Engineer: The target is a cyclic nucleotide-binding domain-containing protein from Nitrospinota. Both chains are numbered sequentially from their first residue.

Target sequence: MSNAGPLCIGASVGSPFNMGISFMTPDEVLWLKPLLKQTRVFSVLTDSELEDFLNEMGIYDFKAGEVIIKQGEEADLFFVVYKGEVKVTVKRMFFKTVEMSHLKPGEIFGEMALLTYHNRTATLCAVKDTTCFVLFKSSFQYLVEKNPLFKNHVKAVVREREEELKKI

Starting nanobody, the first reference: QVQLVESGGGLVQPGGSLRLSCAASGSDSTAKRMGWYRQAPGEQRESVASMTSSGSTNYADSVKGRFTISRDNAKNTVALQMNSLKPEDTAVYYCHAEYSSFGIYRNYWGQGTQVTVSS

Structure prediction before any mutation:
């Protein structure tokens, strides 16, 4: 019922820049790999194929209260919460309902960002200091093009998601 | 926490039938999509059949006409009637449920149930 703190404040900080190449530790890889396999998109990949995607992911830190993704902005990132907690809110109209959900370590958001061109449908902000693993849409698309069987799977998922959006 | 429980796998002769069942517990929401994937040793996991909460179905070409998916939205259950089974249908079958809210997708998988088609 109650918020974990005040409403999220500040400009979006979810844009990727100044990203250094970051190597995941073996423990981080062991933690993340099965979680990615849980997603519909990555569920069909072998472990070897999935490692290519893991090598493209970066690590991002957010302080409590920082906006990670702002509703209405272009969607181009996929996130897995590693540490911390993220609050999800939606504004439907200027004076209308704000809905709340929380993402905890191991939870994932932004799968649609990898698959379709769309704007963010929700605002996400850190309710405490938070670390995420992030995959860029451009990196995902590059790797999809190199794997014909996976590309066929991705095309099928995209078609189904677009059909779902038309019925809404 | 959503949990998926599968049942109905086993050993069957070619031409036989099996019915797989799966129930999702731990959420008051109706899953947006439920379905079945399968994986044979050394192969990629592949989609077999799925159904949306609105009743739209998809089937792999290799199973059309032989398999029928059904679901009960109120109970969050899905079933797969598999008829005219062939040796190439041998695989571990996984129940899958996808929940969606405000562009956030959550996916849940069962532990898998073995289907073996062998004379």
């Amino acid at each position: 019922m109650s918020n974990a703190g005040p409403l999220c404040i500040g400009a979006s900080v979810g844009s990727p820049f100044n990203m250094g190449i970051s190597f995941m530790t073996p423990d981080e890889v062991l933690w993340l790999k099965p979680l990615l396999k849980q997603t519909r998109v990555f569920s069909v990949l072998t472990d070897s194929e999935l490692e290519d995607f893991l090598n493209e992911m970066g690590i991002y830190d957010f302080k409590a209260g920082e906006v990670i993704i702002k509703q209405g902005e272009e969607a181009d990132l996929f996130f897995v919460v590693y540490k911390g907690e993220v609050k999800v809110t939606v504004k439907r109209m200027f004076f209308k309902t704000v809905e709340m959900s929380h993402l905890k370590p191991g939870e994932i958001f932004g799968e649609m960002a990898l698959l379709t061109y769309h704007n963010r449908t929700a605002t996400l902000c850190a309710v405490k200091d938070t670390t995420c693993f992030v995959l860029f849409k451009s990196s995902f698309q590059y790797l999809v093009e190199k794997n014909p069987l996976f590309k066929n799977h991705v095309k099928a998922v995209v078609r189904e998601r677009e059909e779902e959006l038309k019925k809404i | 926490q959503v949990q998926l429980v599968e049942s109905g796998g086993g050993l069957v002769q070619p031409g036989g039938s099996l019915r797989l069942s799966c129930a999702a517990s731990g959420s008051d929401s109706t899953a947006k999509r439920m379905g079945w994937y399968r994986q044979a040793p050394g192969e990629q996991r592949e989609s077999v059949a799925s159904m949306t909460s609105s009743g739209s179905t998809n089937y792999a070409d290799s199973v059309k006409g032989r398999f029928t998916i059904s679901r009960d939205n109120a109970k969050n259950t899905v079933a797969l009637q598999m008829n005219s089974l062939k040796p190439e249908d041998t695989a571990v079958y996984y129940c899958h449920a996808e929940y969606s809210s405000f562009g956030i997708y959550r996916n849940y998988w069962g532990q898998g149930t073995q289907v073996t088609v062998s004379s």

Everything said here about structure and binding comes from computer predictions; none of it has been measured in a laboratory. The first candidate pairs two changes in CDR3, p.Glu98Met and p.Tyr105Val. Is predicted binding to the target diminished in this variant?

Analyst: Yes, diminished, and by a large margin, so the reference stays as it was. In the reference, the binder's Glu98 forms salt bridges with the target's Arg40 and Arg161, although it also lies near the acidic Glu111 and Glu164. The binder's Tyr105 rests against the target's Met112 and Arg161. With both changes, the model can't place the nanobody with confidence, so no new contacts can be read. Methionine can't form those salt bridges and valine has no ring, which may explain the drop, but the pair can't be separated.

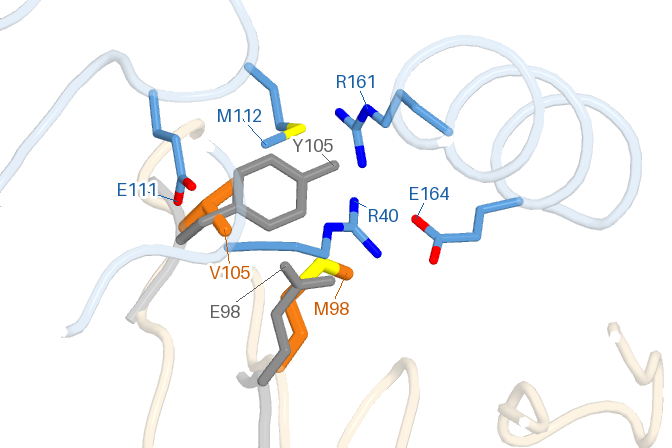
Close-up of p.Glu98Met and p.Tyr105Val, with the old side chains in gray, the new ones in orange, and the target's Arg40, Glu111, Met112, Arg161 and Glu164 in blue. In every panel, a dashed line is a polar contact in that particular model; the text counts only contacts that most of the models share.

Engineer: The next candidate is p.Gly103Glu, also in CDR3. Does the variant still hold onto the target as well as before, by prediction?

Analyst: Yes, and much better; it becomes the reference. Gly103 makes only slight contact with the target's Thr121. Glu103 is predicted to form a salt bridge with the target's Arg120, hydrogen bonds to Thr121, and contacts with Ile69 and Leu124. Its backbone also pairs with that of Gly110. Next to it, the binder's Phe102 gains contact with the target's Thr121 and Ala122. The likely reason is charge: an acidic side chain now meets a basic one where glycine offered nothing.

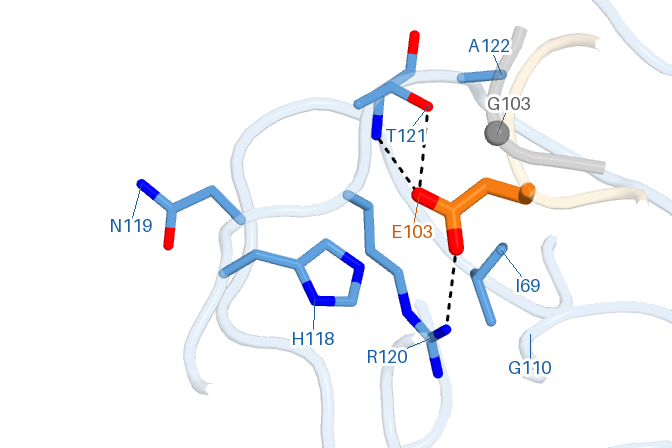
Close-up of p.Gly103Glu with the target's Ile69, Gly110, His118, Asn119, Arg120, Thr121 and Ala122.

Engineer: Now the neighbouring CDR3 residue, p.Phe102Leu. Is this variant predicted to bind the target more strongly?

Analyst: No, it appears to bind far more weakly, and the reference is kept. Phe102 sits against the target's Val90, Met100, Thr121 and Ala122. Leu102 only grazes these residues and Val88. The binder's Glu103 also loses its contacts with the target's Ile69 and Leu124 and a hydrogen bond to Thr121. Leucine is greasy too, but smaller and without a ring, so it probably fills this site poorly.

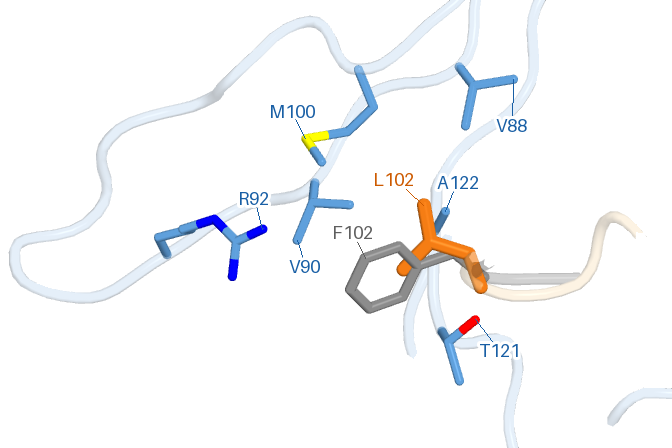
Close-up of p.Phe102Leu with the target's Val88, Val90, Arg92, Met100, Thr121 and Ala122.

Engineer: Next come two CDR3 changes at once, p.Tyr105Lys and p.Asn107Trp. Would they likely compromise the hold of the binder on the target?

Analyst: Yes, the predicted hold is likely compromised badly; the reference doesn't change. Before, Tyr105 touches the target's Glu111, Met112 and Arg161, while Asn107 touches Thr39 and its side chain hydrogen-bonds to the backbone of Arg40. Afterwards the model has no trustworthy placement for the nanobody. Lysine would bring positive charge towards Arg161 and tryptophan is much bulkier than asparagine. Either could be at fault, and this candidate can't say which.

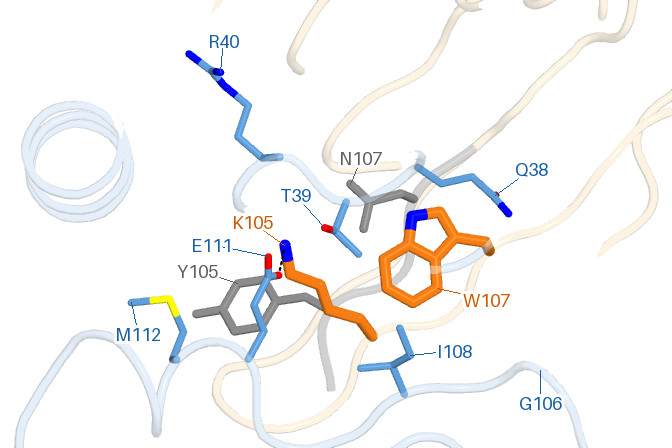
Close-up of p.Tyr105Lys and p.Asn107Trp with the target's Gln38, Thr39, Arg40, Gly106, Ile108, Glu111 and Met112.

Engineer: Moving to CDR2, the candidate combines p.Ser50Asn and p.Ser56Thr. Is predicted binding to the target diminished?

Analyst: No, it is enhanced, and this candidate becomes the reference. Neither serine has a steady contact with the target. Thr56 now hydrogen-bonds to the target's Lys167, while Asn50 lightly touches Arg40 and Glu160. The binder's Arg33, in CDR1, gains a salt bridge with the target's Glu164 and a hydrogen bond to the backbone of Glu160, though it also comes near the like-charged Arg161. The binder's Glu98 loses its salt bridge with Arg40. The added polar contacts probably outweigh that loss, but the credit belongs to the pair.

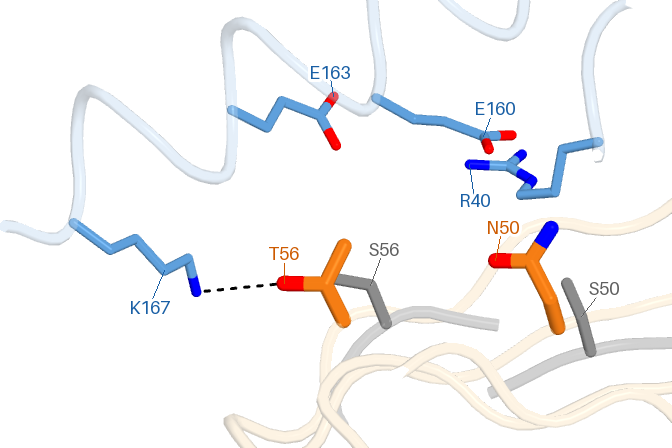
Close-up of p.Ser50Asn and p.Ser56Thr with the target's Arg40, Glu160, Glu163 and Lys167.

Engineer: Back in CDR3, p.Tyr105His is tried alone. Does the variant still hold onto the target as well as before in the predictions?

Analyst: Yes, just about as well, so the reference remains. Tyr105 rests on the target's Met112 and Arg161. His105 keeps the contact with Met112 and hydrogen-bonds to Arg161. Elsewhere, the binder's Arg33 loses its hydrogen bond to the backbone of Glu160. Histidine is also a flat aromatic ring with polar atoms, which may be why it substitutes so evenly.

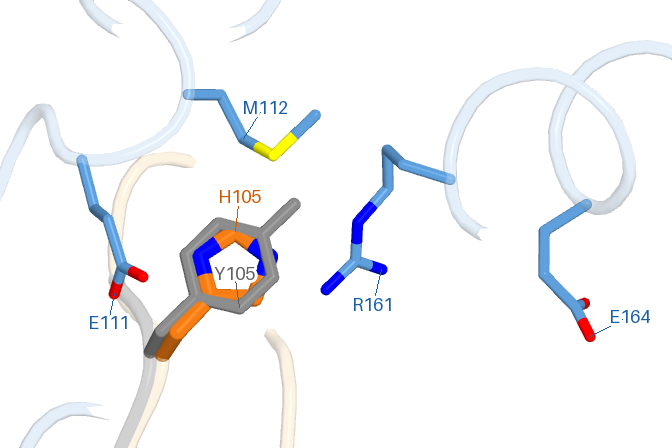
Close-up of p.Tyr105His with the target's Glu111, Met112, Arg161 and Glu164.

Engineer: The next candidate joins p.Arg33Gln, in CDR1, to p.Tyr105His. Is it predicted to bind the target more strongly?

Analyst: No, it appears comparable, and the reference stands. Arg33 forms salt bridges with the target's Glu160 and Glu164 but also lies near the positive Arg40 and Arg161. Gln33 keeps only a contact with Arg40. His105 still touches Met112 and Arg161, and the binder's Asn107 gains a hydrogen bond to the backbone of Arg40. Neutral glutamine gives up attraction and repulsion together, so the two may roughly cancel.

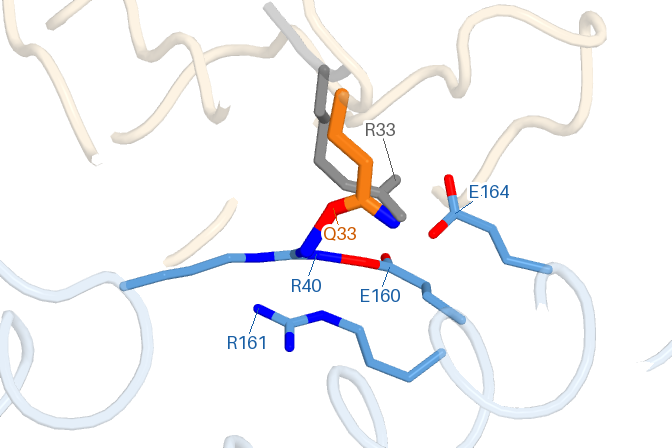
Close-up of p.Arg33Gln with the target's Arg40, Glu160, Arg161 and Glu164.

Engineer: Now p.Asn58Ser in CDR2 along with p.Asn107Glu in CDR3. Would these changes likely compromise the hold of the binder on the target?

Analyst: Yes, the predicted hold is likely compromised, and the reference is retained. Asn58 lies against the target's Glu160; the shorter Ser58 has no steady contact. Glu107 still touches Thr39, now also Arg40, and hydrogen-bonds to the backbone of Arg40. The binder's Thr52 picks up contacts with the target's Glu160 and Glu164, while Arg33 loses its salt bridge with Glu164. The lost contacts around Glu160 and Glu164 may matter most, but the two changes remain entangled.

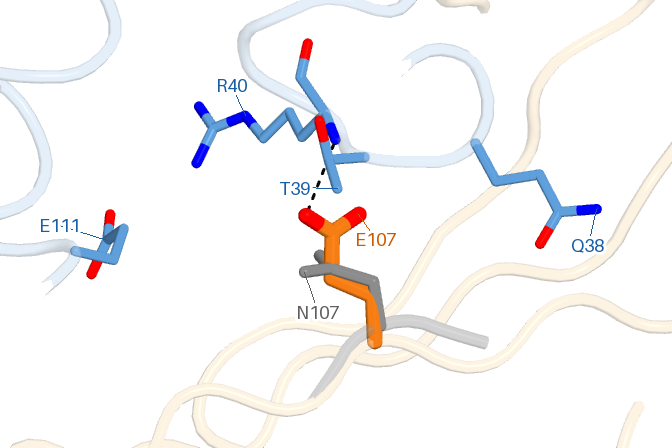
Close-up of p.Asn107Glu with the target's Gln38, Thr39, Arg40 and Glu111.

Engineer: A smaller CDR2 change follows, p.Thr52Ser. Is predicted binding to the target diminished?

Analyst: No, it is enhanced, and the variant becomes the reference. Thr52 has no steady contact, whereas Ser52 touches the target's Glu164 and hydrogen-bonds to it. The binder's Ser54 gains hydrogen bonds to the target's Glu164 and Lys167, and its Tyr37 meets Val44. In exchange, Arg33 loses its salt bridge with Glu160. Serine keeps the hydroxyl but drops a methyl group, which may let this part of the loop sit closer.

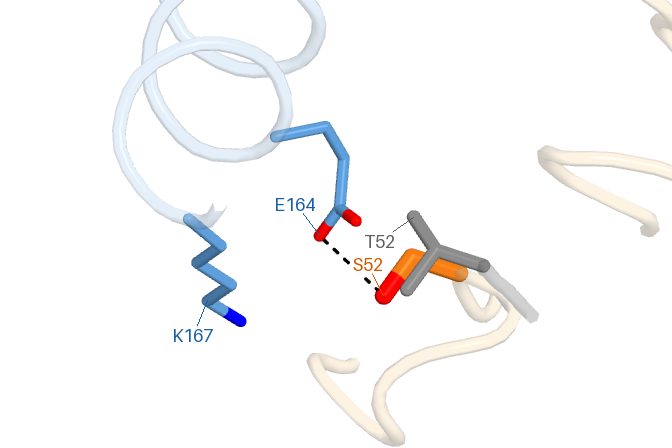
Close-up of p.Thr52Ser with the target's Glu164 and Lys167.

Engineer: The next candidate carries p.Asn50Phe in CDR2 and p.Phe102Asn in CDR3. Does it still hold onto the target as well as before, as modelled?

Analyst: No, it holds on far less well; the reference is unchanged. Asn50 hydrogen-bonds to the target's Glu160, and Phe50 merely brushes Arg40. Asn102 has only faint contact with Val90, Met100, Phe109 and Thr121, where Phe102 was well packed. New contacts by the binder's Lys32, Glu103 and Ile104 don't make up for this. The pair seems to put a greasy ring at a polar site and a polar group at a greasy one, though the share of each is unknown.

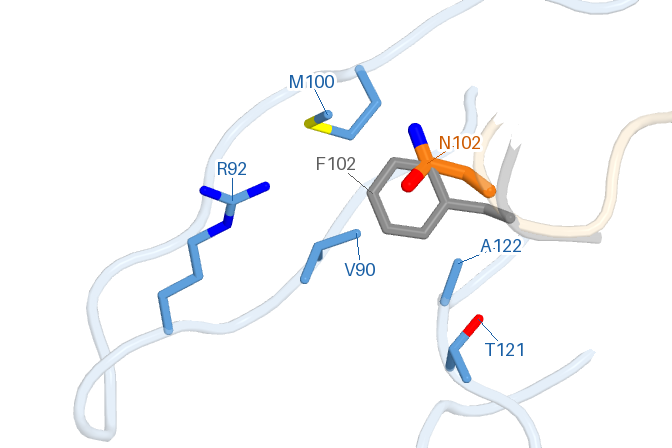
Close-up of p.Phe102Asn with the target's Val90, Arg92, Met100, Thr121 and Ala122.

Engineer: Position 52 again, with p.Ser52Met. Is this variant predicted to bind the target more strongly?

Analyst: No, it appears to bind more weakly, and the reference stays. Met52 still touches the target's Glu164 but loses Ser52's hydrogen bond to it. The binder's Ser54 also loses its hydrogen bonds to Glu164 and Lys167. Arg33 regains a salt bridge with Glu160, evidently not enough to compensate. Methionine is longer and has no hydroxyl, a likely handicap beside charged residues.

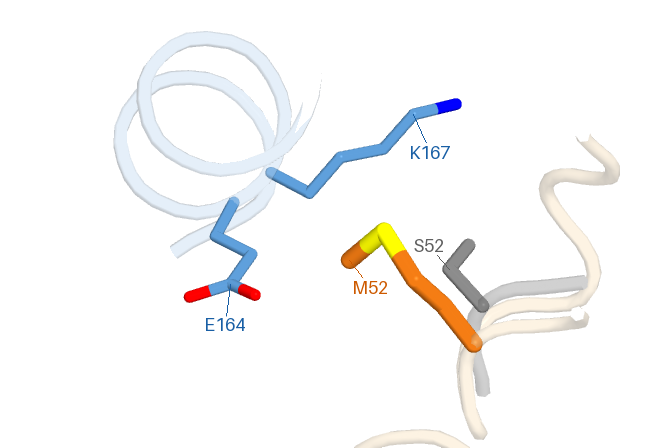
Close-up of p.Ser52Met with the target's Glu164 and Lys167.

Engineer: Next is p.Asn50Asp, also in CDR2. Would it likely compromise the hold of the binder on the target?

Analyst: Yes, the predicted hold is likely compromised severely; the reference isn't replaced. Asp50 gains a salt bridge with the target's Arg40, but gives up Asn50's hydrogen bond to Glu160 and now sits near that residue with the same charge. The binder's Ser52 loses its contacts with Glu164. Repulsion from Glu160 is a plausible reason that the new salt bridge doesn't help.

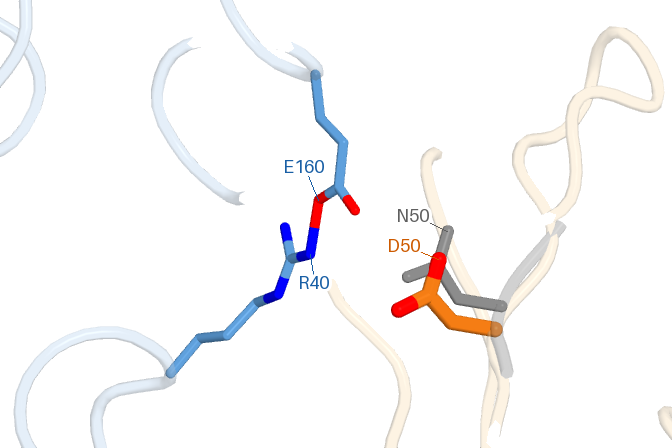
Close-up of p.Asn50Asp with the target's Arg40 and Glu160.

Engineer: Then p.Asn58Glu, at the other CDR2 asparagine. Is predicted binding to the target diminished?

Analyst: Yes, greatly diminished, so the reference carries on. Asn58 lies against the target's Glu160, and Glu58 places a second negative charge there. The binder's Arg33 forms a salt bridge with Glu160, but Tyr37 loses its hydrogen bond to the target's Arg40 and its contact with Val44. Like charges facing each other probably account for much of the drop.

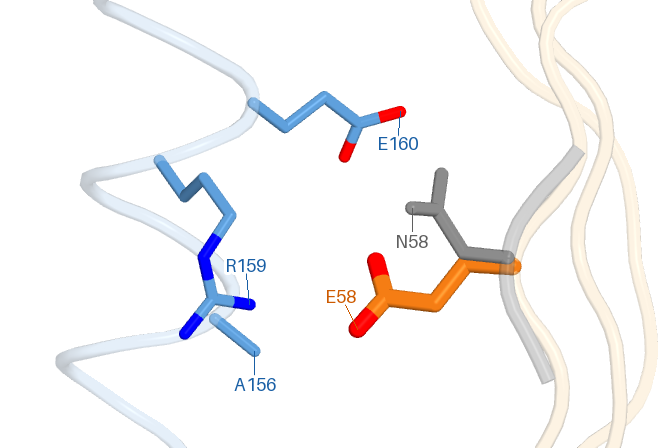
Close-up of p.Asn58Glu with the target's Ala156, Arg159 and Glu160.

Engineer: Position 102 returns with p.Phe102Tyr. Does the variant still hold onto the target as well as before, by prediction?

Analyst: Yes, about equally well, and the reference is kept. Tyr102 preserves every contact of Phe102, with the target's Val90, Met100, Thr121 and Ala122, and adds a hydrogen bond to Arg92. The retained aromatic ring probably explains the even result; the extra hydrogen bond brings no clear predicted gain.

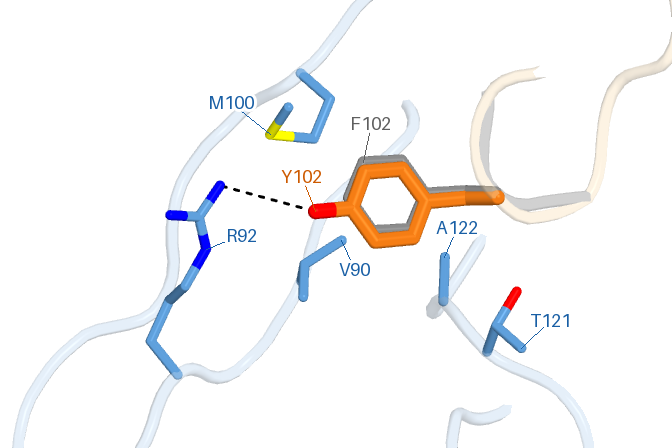
Close-up of p.Phe102Tyr with the target's Val90, Arg92, Met100, Thr121 and Ala122.

Engineer: Another change at position 52, p.Ser52Glu. Is it predicted to bind the target more strongly?

Analyst: No, it appears to bind far more weakly, and the reference holds its place. Glu52 forms a salt bridge with the target's Lys167 but sits near Glu164, which Ser52 had hydrogen-bonded. The binder's Ser54 loses its hydrogen bond to Glu164 as well. Repulsion between the two acidic groups likely costs more than the salt bridge returns.

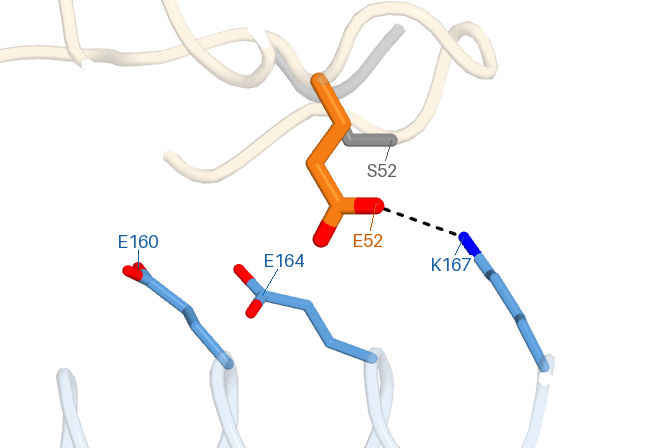
Close-up of p.Ser52Glu with the target's Glu160, Glu164 and Lys167.

Engineer: In CDR3, p.Asn107Gln lengthens the side chain but keeps its amide. Would it likely compromise the hold of the binder on the target?

Analyst: Yes, the predicted hold is likely compromised by a wide margin; the reference stays put. Yet Gln107 keeps Asn107's contacts with the target's Thr39 and Arg40, including the hydrogen bond to the backbone of Arg40. Losses appear elsewhere: the binder's Ser52 and Ser54 give up hydrogen bonds to Glu164. The contacts at position 107 don't explain so large a drop.

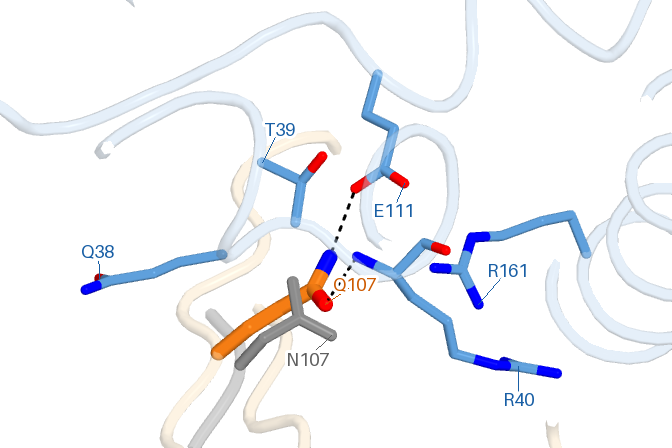
Close-up of p.Asn107Gln with the target's Gln38, Thr39, Arg40, Glu111 and Arg161.

Engineer: Position 103 comes up again with p.Glu103Phe. Is predicted binding to the target diminished?

Analyst: Yes, diminished, and the reference is retained. Phe103 contacts the target's Met112, Thr121 and Leu165, but it loses Glu103's salt bridge with Arg120 and its hydrogen bonds to His118 and Thr121. The binder's Phe102 also loses contact with Thr121 and Ala122. A greasy ring can't replace the charge pairing with Arg120, which is probably the main cost.

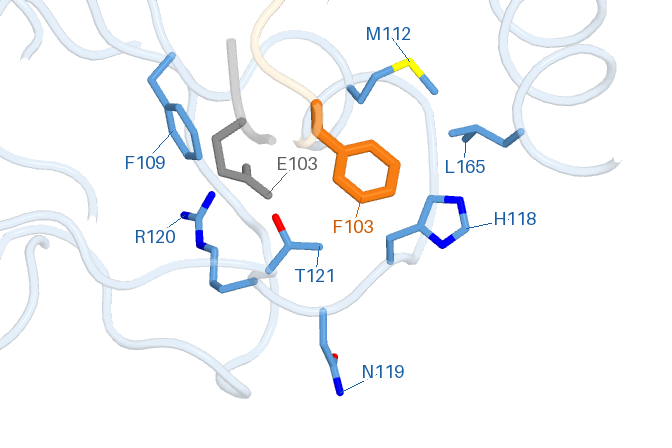
Close-up of p.Glu103Phe with the target's Phe109, Met112, His118, Asn119, Arg120, Thr121 and Leu165.

Engineer: And p.Arg106Asp, which reverses a charge in CDR3. Does the variant still hold onto the target as well as before in the predictions?

Analyst: No, it holds on far less well, so the reference remains. Arg106 forms a salt bridge with the target's Glu107; Asp106 has no steady contact. The binder's framework residue Gln44 also loses contacts with the target's Val44 and Thr46. An acidic side chain can't pair with Glu107 and would tend to be repelled by it, a likely reason for the loss.

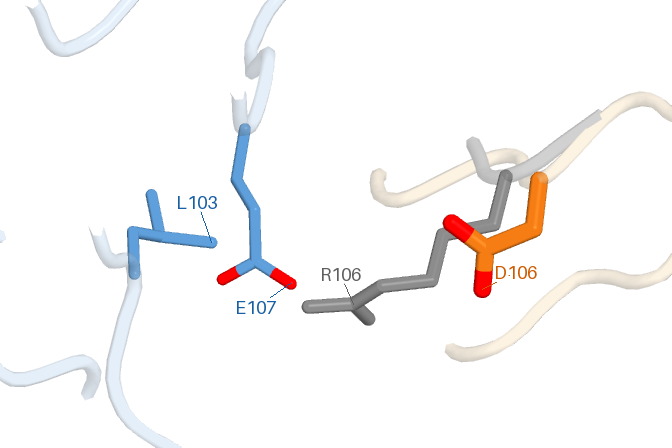
Close-up of p.Arg106Asp with the target's Leu103 and Glu107.

Engineer: Which design is the overall best, then?

Analyst: The last reference, which carries p.Gly103Glu, p.Ser50Asn, p.Ser56Thr and p.Thr52Ser. It is predicted to bind far better than the starting nanobody.

Final sequence: QVQLVESGGGLVQPGGSLRLSCAASGSDSTAKRMGWYRQAPGEQRESVANMSSSGTTNYADSVKGRFTISRDNAKNTVALQMNSLKPEDTAVYYCHAEYSSFEIYRNYWGQGTQVTVSS

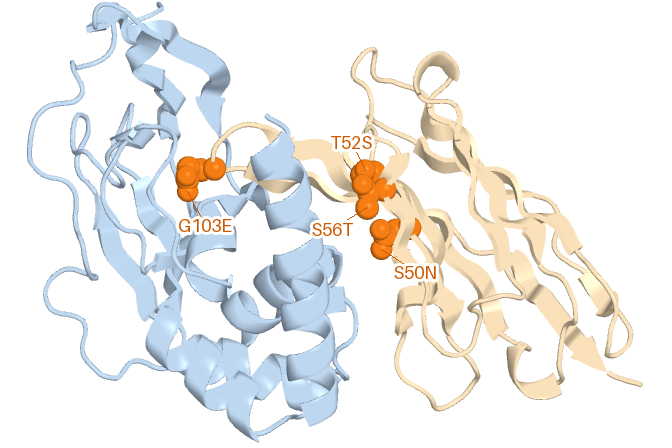
The whole final complex, with the target in pale blue, the binder in pale orange, and the side chains that differ from the start as orange spheres.

Engineer: What does this target want from a binder?

Analyst: The predictions favor a CDR3 that matches greasy to greasy and charge to opposite charge. Position 102 wants an aromatic ring against the target's Val90 and Met100: phenylalanine and tyrosine rank alike, and leucine falls far behind. Position 103 wants glutamate for Arg120, and position 106 favors arginine for Glu107. At 105, tyrosine and histidine are interchangeable; valine and lysine failed only in pairs, so their own effects are uncertain. Asparagine is the best residue tried at 107, for reasons the contacts leave open.

In CDR2, the target's Glu160 and Glu164 favor small, neutral, polar side chains: asparagine at 50 and 58, serine at 52. The benefit of Asn50 is shared with Thr56, since they arrived together. What to avoid is clearest here: an added acid at 50, 52 or 58 is predicted to cost a great deal, even where it gains a salt bridge. Arginine at 33 looks less essential than its salt bridges suggest, though glutamine was tried there only alongside His105.